Designing a minibinder for a bacterial DUF2268 domain-containing protein

The starting design is a helical minibinder of 87 residues that rests mainly on its fourth helix, with support from its first. Its target is a bacterial DUF2268 domain-containing protein. All structures and binding outcomes here come from a prediction model, not from measurement.

Target sequence: MFKPYKSLPPLVLPEELENRREEFLRYLHSARENIRNFASGYCWDNLAEEEFFDQVMIFDDKKKYNTALLKLVEADCNLELPDTYCAALEKRILMAVTPEYYARVYPEGIEERSYEKLFTHEIAHRLHIRILNGDEEAMGPIWFFEGFAIFAADQFSQSKLILSKDEMTDLMRDPQRGSYVKYNYIFRYFVSKIPLPDLVFKAKQDNFSEDLIWLLEN

Starting binder: MSPGREAVLRLKRRALETPEGRAKQRAFQRELLARARGKMPNAADYAELVAAARALYREILGDDSPSDEDYLDYVRFLVRFARRHMP

Backbone model:
């Protein structure tokens, strides 16, 4: 029979946030349930049974977060990371800034349950890789793999944004990372027309975005 | 830690000690990100990025000691990192 979660991986908090430990554990538990529910909707529930992380670390300072992330992944410690990038899951460590910092630097992303959705988003990237049998390079263009995580996390669920076909085309061709609420629109548009597993397994193809753009116009 | 890419990272840290090294590193990473956006680099793209990274550190430091496998590990890591964490 189904076993409930009995424990979460270790949660490392700044001293001043220790009195909020149970709040952060609730966010983490909800994010894990969100991923399991999403996965089961596509018959990927077996891929969500194995834990996605061994540790969680919360940072009250974005500079400390950046330093820890760059050190963890053995990147250049002098790289400048965007202020709005507030969470990551690398080498089985889930790292995030505080909910208050996230709300301050990315107000357009704030919605009901936005902080737990931030965790769900990062876990969704790892589910995506598991669906691809560990082939991270098969995840597709940035608009697609970010769109997958946004969709799985149910981010921007109350958005009334509508994009024209030209606007969608421009974003799908743009080499620079764009607006996540717009990626949400594009991703949901195509999922409404093509089964999500089909999109996921085709995303590695060189012409993937152009084939979808052709479908917009024909 | 990957021993392959660590050899290249040591050269990178030395190159970053000078303004010329910082400027060339930044230009290389900009080109790498441009190739990584949209679709994954193919084998020819990776070969060109490996050659560019090797040339960068050979030019700045006179050091050609890391292998092609070391540079490929370094370049693949940078591509994955850039696609996930860079604008």
């Amino acid at each position: 029979m189904f076993k409930p979660y009995k424990s979460l991986p270790p949660l490392v908090l700044p001293e001043e946030l220790e009195n909020r430990r149970e709040e952060f554990l609730r966010y983490l538990h909800s994010a894990r349930e969100n991923i399991r529910n999403f996965a089961s909707g596509y018959c990927w529930d077996n891929l969500a049974e194995e834990e996605f992380f061994d540790q969680v670390m919360i940072f009250d300072d974005k500079k400390k977060y950046n330093t820890a992330l760059l050190k963890l992944v053995e990147a250049d410690c002098n790289l400048e990371l965007p202020d709005t990038y507030c969470a990551a899951l690398e080498k089985r460590i889930l790292m995030a800034v505080t909910p208050e910092y996230y709300a301050r630097v990315y107000p357009e992303g704030i919605e009901e349950r936005s902080y737990e959705k931030l965790f769900t988003h990062e876990i969704a990237h790892r589910l995506h890789i598991r669906i691809l049998n560990g082939d991270e390079e098969a995840m597709g263009p940035i608009w697609f793999f970010e769109g997958f995580a946004i969709f799985a996390a149910d981010q921007f669920s109350q958005s009334k944004l509508i994009l024209s076909k030209d606007e969608m085309t421009d974003l799908m061709r743009d080499p620079q990372r764009g607006s996540y609420v717009k990626y949400n629109y594009i991703f949901r548009y195509f999922v409404s027309k093509i089964p999500l597993p089909d999109l996921v397994f085709k995303a590695k193809q060189d012409n993937f975005s152009e084939d979808l753009i052709w479908l917009l116009e024909n | 830690m990957s021993p392959g890419r660590e050899a290249v990272l040591r050269l990178k840290r030395r190159a970053l000690e000078t303004p010329e090294g910082r400027a060339k590193q930044r230009a290389f990473q900009r080109e790498l990100l441009a190739r990584a956006r949209g679709k994954m680099p193919n084998a020819a793209d990776y070969a060109e990025l490996v050659a560019a990274a090797r040339a960068l550190y050979r030019e700045i430091l006179g050091d050609d000691s890391p292998s092609d496998e070391d540079y490929l590990d370094y370049v693949r890591f940078l591509v994955r990192f850039a696609r996930r964490h860079m604008p």

On binder helix 4, F81 sits among the target's L70, V73, A75, L79 and L81, while R76, R80 and R84 form salt bridges with target glutamates. Helix 1 lies beside the target's E74 and D76. Each step mutates the template, meaning the best design so far.

1. Problem: What follows from G38K in a binder loop and R80K in helix 4? Solution: Predicted binding is far weaker, and the template stays. G38 only grazes target P141 and I142, while R80 lies against E136 and forms a salt bridge with E137. The variant has no reliable placement. Lysine may pair less well than arginine, or the loop may need glycine's flexibility; this step cannot separate the two.

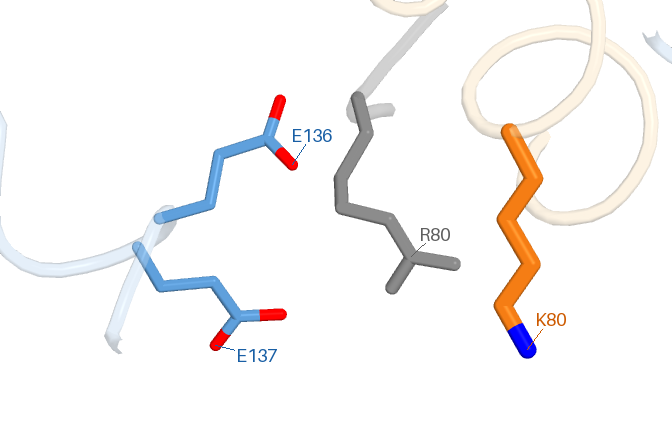
R80K near target E136 and E137, with the variant overlaid on the earlier pose, the old side chain gray, the new one orange and target residues blue. Only one of the repeated predictions is pictured each time, with dashes for its possible hydrogen bonds; only those that persist from model to model count as bonds in the text.

2. Problem: How do K12Q in helix 1 and M86Y in the tail fare? Solution: The pair is superior by the score and becomes the template. K12 rests on target D76, whereas Q12 hydrogen-bonds to the E74 backbone. M86 offers a backbone hydrogen bond to target R177; Y86 instead lies against L79 and L81 and bonds to the L79 backbone. Binder R5 also gains a hydrogen bond to the V73 backbone. Either mutation could be responsible.

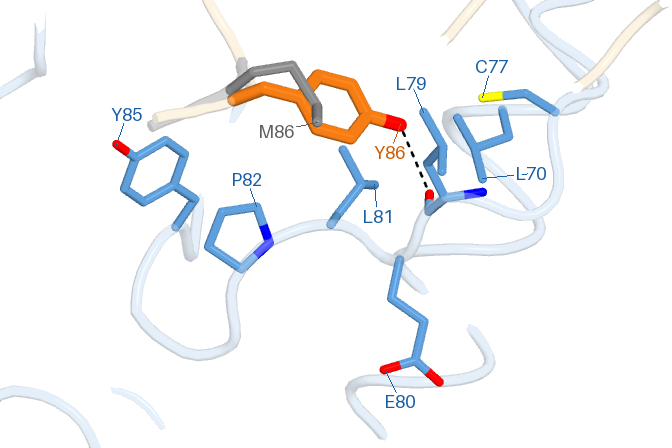
M86Y beside target L79, L81 and P82.

3. Problem: What does R83W do in helix 4? Solution: It is predicted to weaken binding greatly and is dropped. R83 hydrogen-bonds to the backbone of target G140, and its own backbone bonds to R177. With tryptophan, the model finds no convincing arrangement. A rigid ring probably cannot reproduce arginine's long, flexible reach.

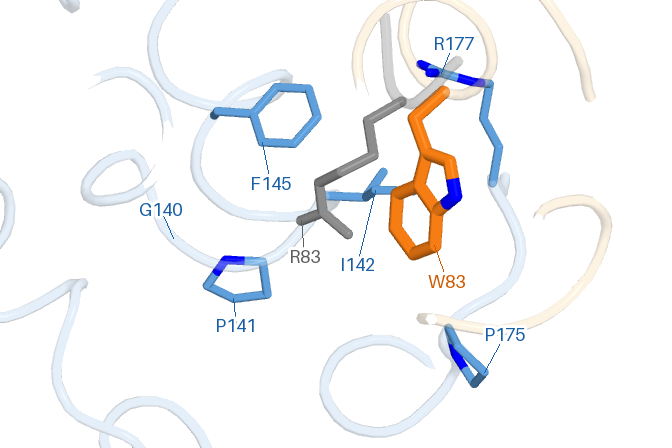
R83W near target G140, F145 and R177.

4. Problem: Helix 1 receives R5L. What is the effect? Solution: The variant is far inferior by the score, so R5 stays. Arginine sits near the like charge of target K91 but hydrogen-bonds to the V73 backbone. Leucine's side chain can do neither, and the binder's position becomes uncertain. The bond seems to matter more than the repulsion.

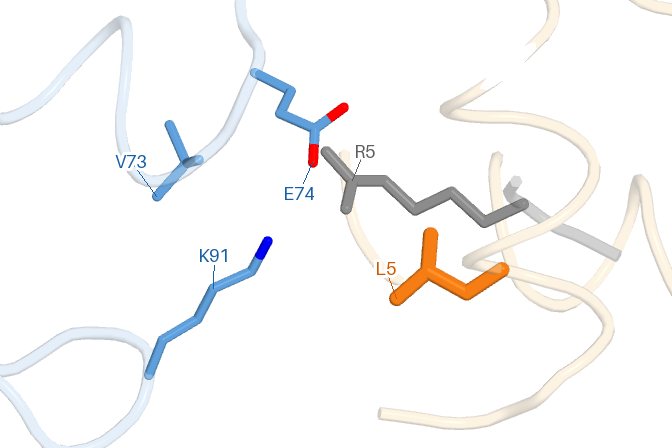
R5L near target V73, E74 and K91.

5. Problem: What about R5Y with H85I at the end of helix 4? Solution: Together they are expected to hurt badly, and neither is kept. In the template, R5 bonds to the target's V73 backbone, and H85 touches A88 and hydrogen-bonds to E90. Isoleucine has no polar group for E90. With no dependable model of this complex, the blame remains undivided.

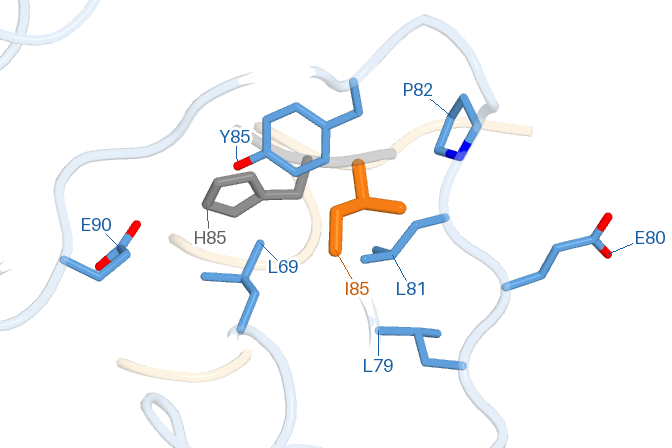
H85I near target L69, Y85 and E90.

6. Problem: How does A34E in helix 2 affect the design? Solution: Predicted binding is stronger, and E34 joins the template. Neither alanine nor glutamate makes lasting contact with the target, and binder R26 loses a hydrogen bond to the N78 backbone. The contacts do not explain this gain.

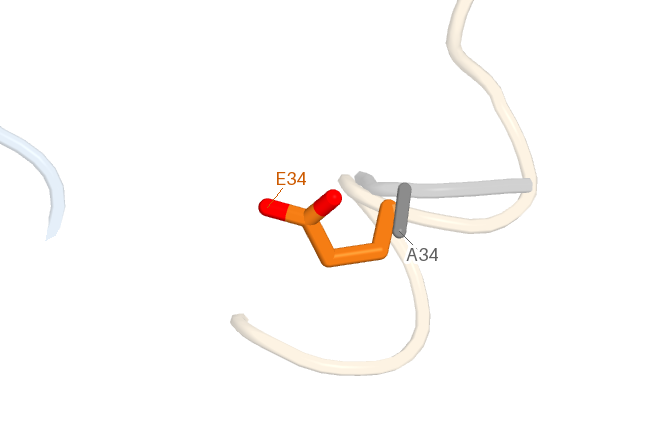
A34E, with no target residue close enough to draw.

7. Problem: Take R26S in helix 2, I60V in helix 3 and Y86F in the tail. What results? Solution: The trio is predicted to strengthen binding and is carried forward. R26 leans on target N78, whereas the shorter S26 hydrogen-bonds to D76. Position 60 stays off the interface. F86 gives up tyrosine's bond to the L79 backbone but keeps its packing on L79 and L81 and adds E80. The hydroxyl appears dispensable, though no single mutation earns the credit.

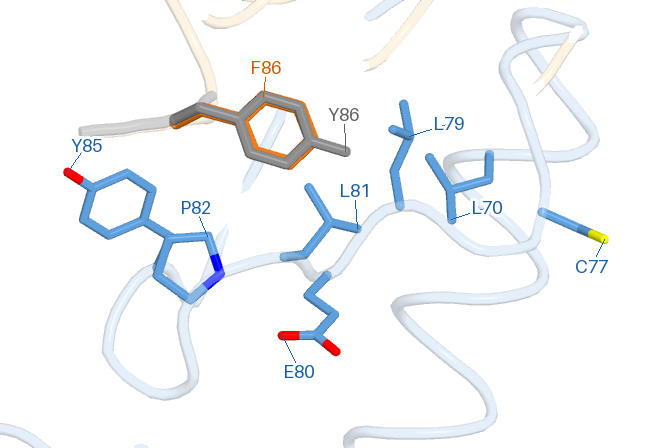
Y86F beside target L79, E80 and L81.

8. Problem: What happens when R5Y comes with K39R in a loop and D45E in helix 3? Solution: This combination is inferior by the score, leaving the template unchanged. Y5 touches and hydrogen-bonds to target K91 but lacks arginine's bond to the V73 backbone. Position 39 only brushes P175 in either form, and position 45 has no persistent contact. R5Y is the likeliest cause, in keeping with steps 4 and 5, but it is not isolated.

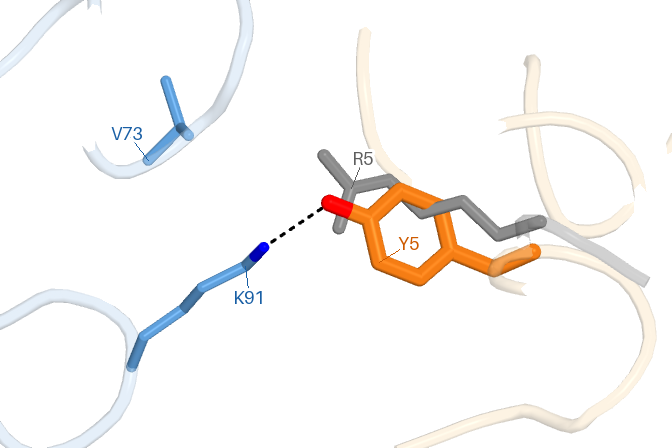
R5Y beside target V73 and K91.

9. Problem: What comes of L78F in helix 4? Solution: It is expected to help, and the template takes it up. L78 makes no sustained target contact, while F78 reaches E74 and A75, and binder F81 lets go of A75. The larger ring plausibly covers surface that leucine cannot reach.

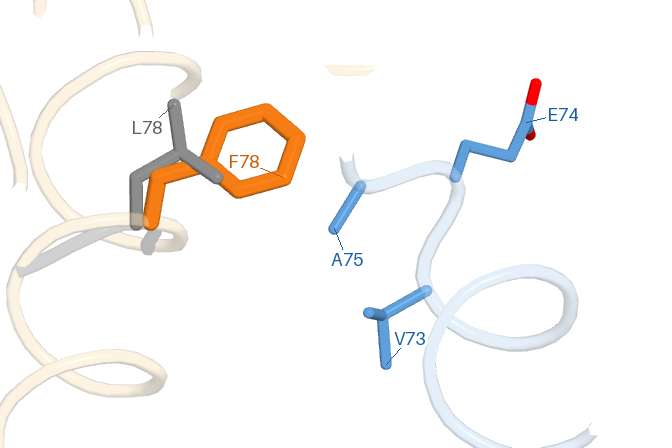
L78F beside target V73, E74 and A75.

10. Problem: Consider Q12F and R13A in helix 1, with F86M in the tail. How do they do? Solution: Predicted binding is much weaker, and all are discarded. F12 rests on target D76 instead of bonding to the E74 backbone, and A13 loses arginine's salt bridge with E74. M86 keeps the backbone bond to R177 but no longer covers L79 and L81. Binder R5 gains bonds to E74, apparently too little to offset these losses, whose shares are unknown.

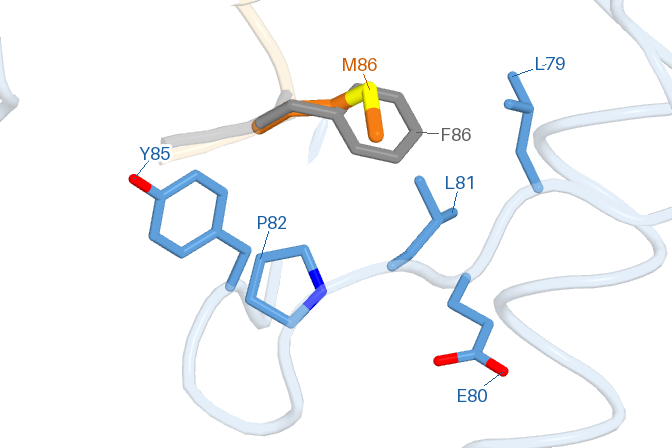
F86M near target L79, L81 and P82.

11. Problem: Does F81L in helix 4 change the picture? Solution: It is predicted to weaken binding sharply, so F81 remains. Phenylalanine spans target L69, L70, V73 and E90, but leucine reaches only V73. Binder R5 and Y46 also lose their hydrogen bonds to V73 and E137, suggesting that the ring helps seat the whole binder.

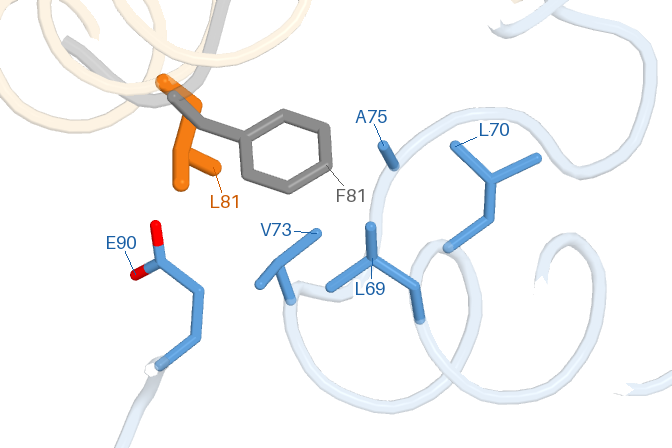
F81L among target L69, L70, V73 and E90.

12. Problem: How does F81V fare alongside R13Q? Solution: The pair is inferior by the score and is set aside. V81 retains only target V73, Q13 loses the salt bridge with E74, and R5 again parts from the V73 backbone. Both mutations remove contacts, so either may contribute.

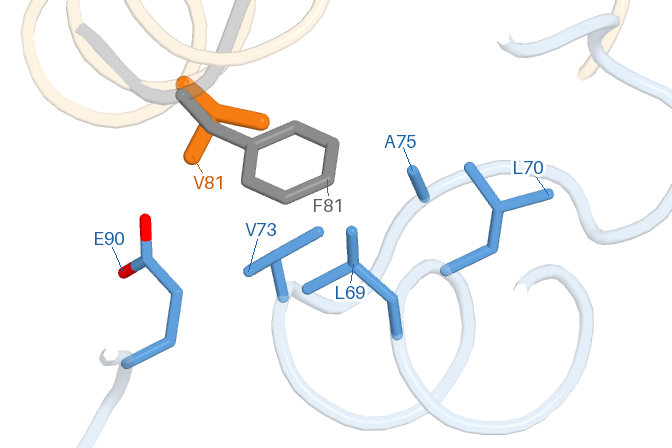
F81V among target L69, L70, V73 and E90.

13. Problem: What is the outcome of M40F in a loop, with R80M and F81L? Solution: The set is expected to hurt severely and is not adopted. F40 lies on target E137 as methionine does. Uncharged M80 still touches E136 and E137 but forfeits both salt bridges, and L81 misses L69 and L70. F81L alone is already very costly, so the effect of the other two is unclear.

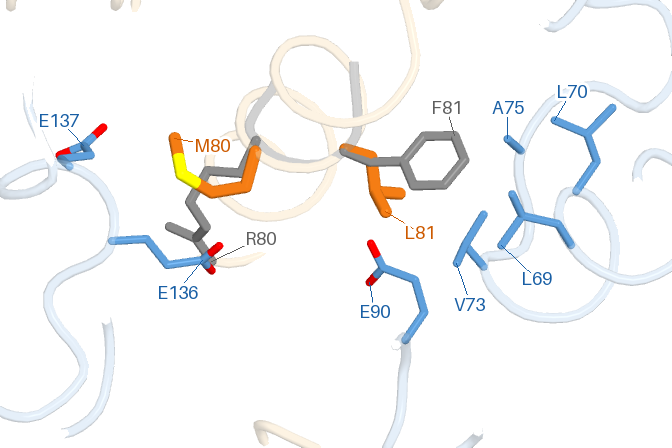
F81L and R80M near target L70, V73, E136 and E137.

14. Problem: What does T18S do in the loop after helix 1? Solution: Predicted binding is essentially unchanged, and the template keeps T18. Neither residue holds a contact with the target, so losing a methyl group probably matters little. The backbone bond from binder F86 to target R177 disappears without evident cost.

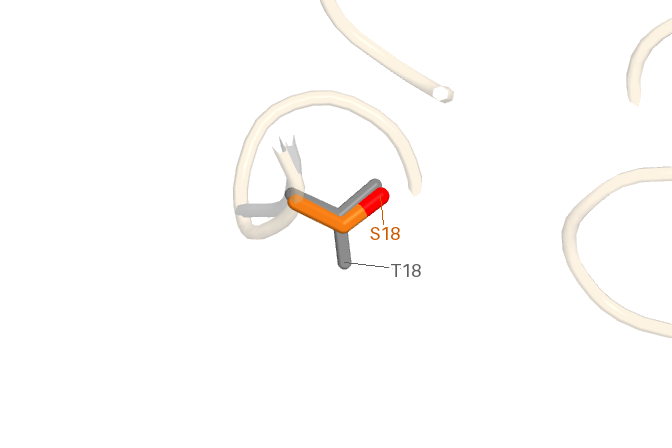
T18S, with no target residue close enough to draw.

15. Problem: And what of F81N? Solution: Predicted binding is weaker, and the template stands. The small, polar N81 touches only target V73, and binder R5 and Y46 lose their hydrogen bonds, although F77 gains contact with E74 and K91. Every replacement at 81 abandons L69 and L70, which points to a need for the ring. The contacts do not show why asparagine costs less than leucine.

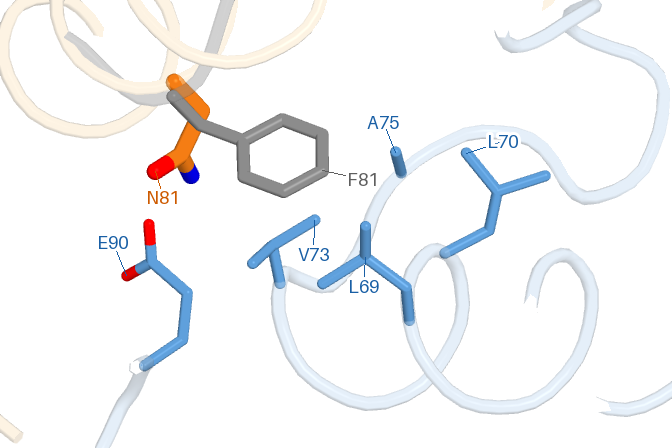
F81N among target L69, L70, V73 and E90.

The best design comes from step 9 and carries K12Q, R26S, A34E, I60V, L78F and M86F. It is far superior to the start by the score, and its interface is modelled with confidence.

Final binder: MSPGREAVLRLQRRALETPEGRAKQSAFQRELLERARGKMPNAADYAELVAAARALYREVLGDDSPSDEDYLDYVRFFVRFARRHFP

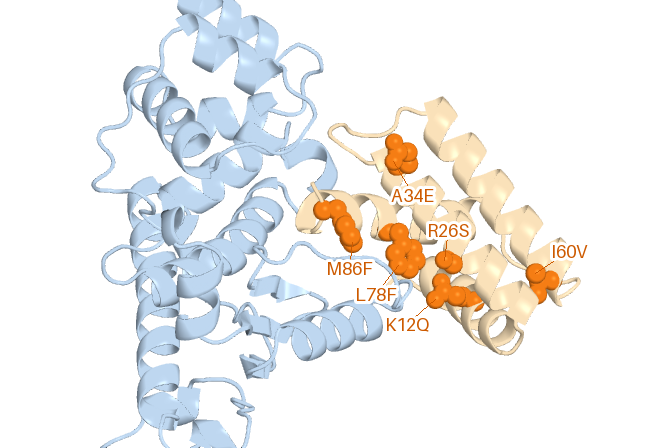
The whole final complex, with the target pale blue, the binder pale orange and side chains that differ from the start as orange spheres.

For this target, the predictions favor a binder with aromatic residues on helix 4 and its tail: F81 against target L69, L70 and V73, F78 against E74 and A75, and probably a ring at 86 over L79 and L81. They also favor arginine at binder positions 5 and 83, reaching the target backbone at V73 and G140.

Less firmly, since these residues are changed only in combination or not at all, the favored design sets R76, R80, R84 and H85 against the target's acidic E90, E136 and E137, and polar Q12, R13 and S26 along E74 and D76. E34 is favored without an evident interface role. The changes to avoid are shrinking F81, replacing R5 or R83 with hydrophobic side chains, and probably stripping charge from residues that face the target's glutamates.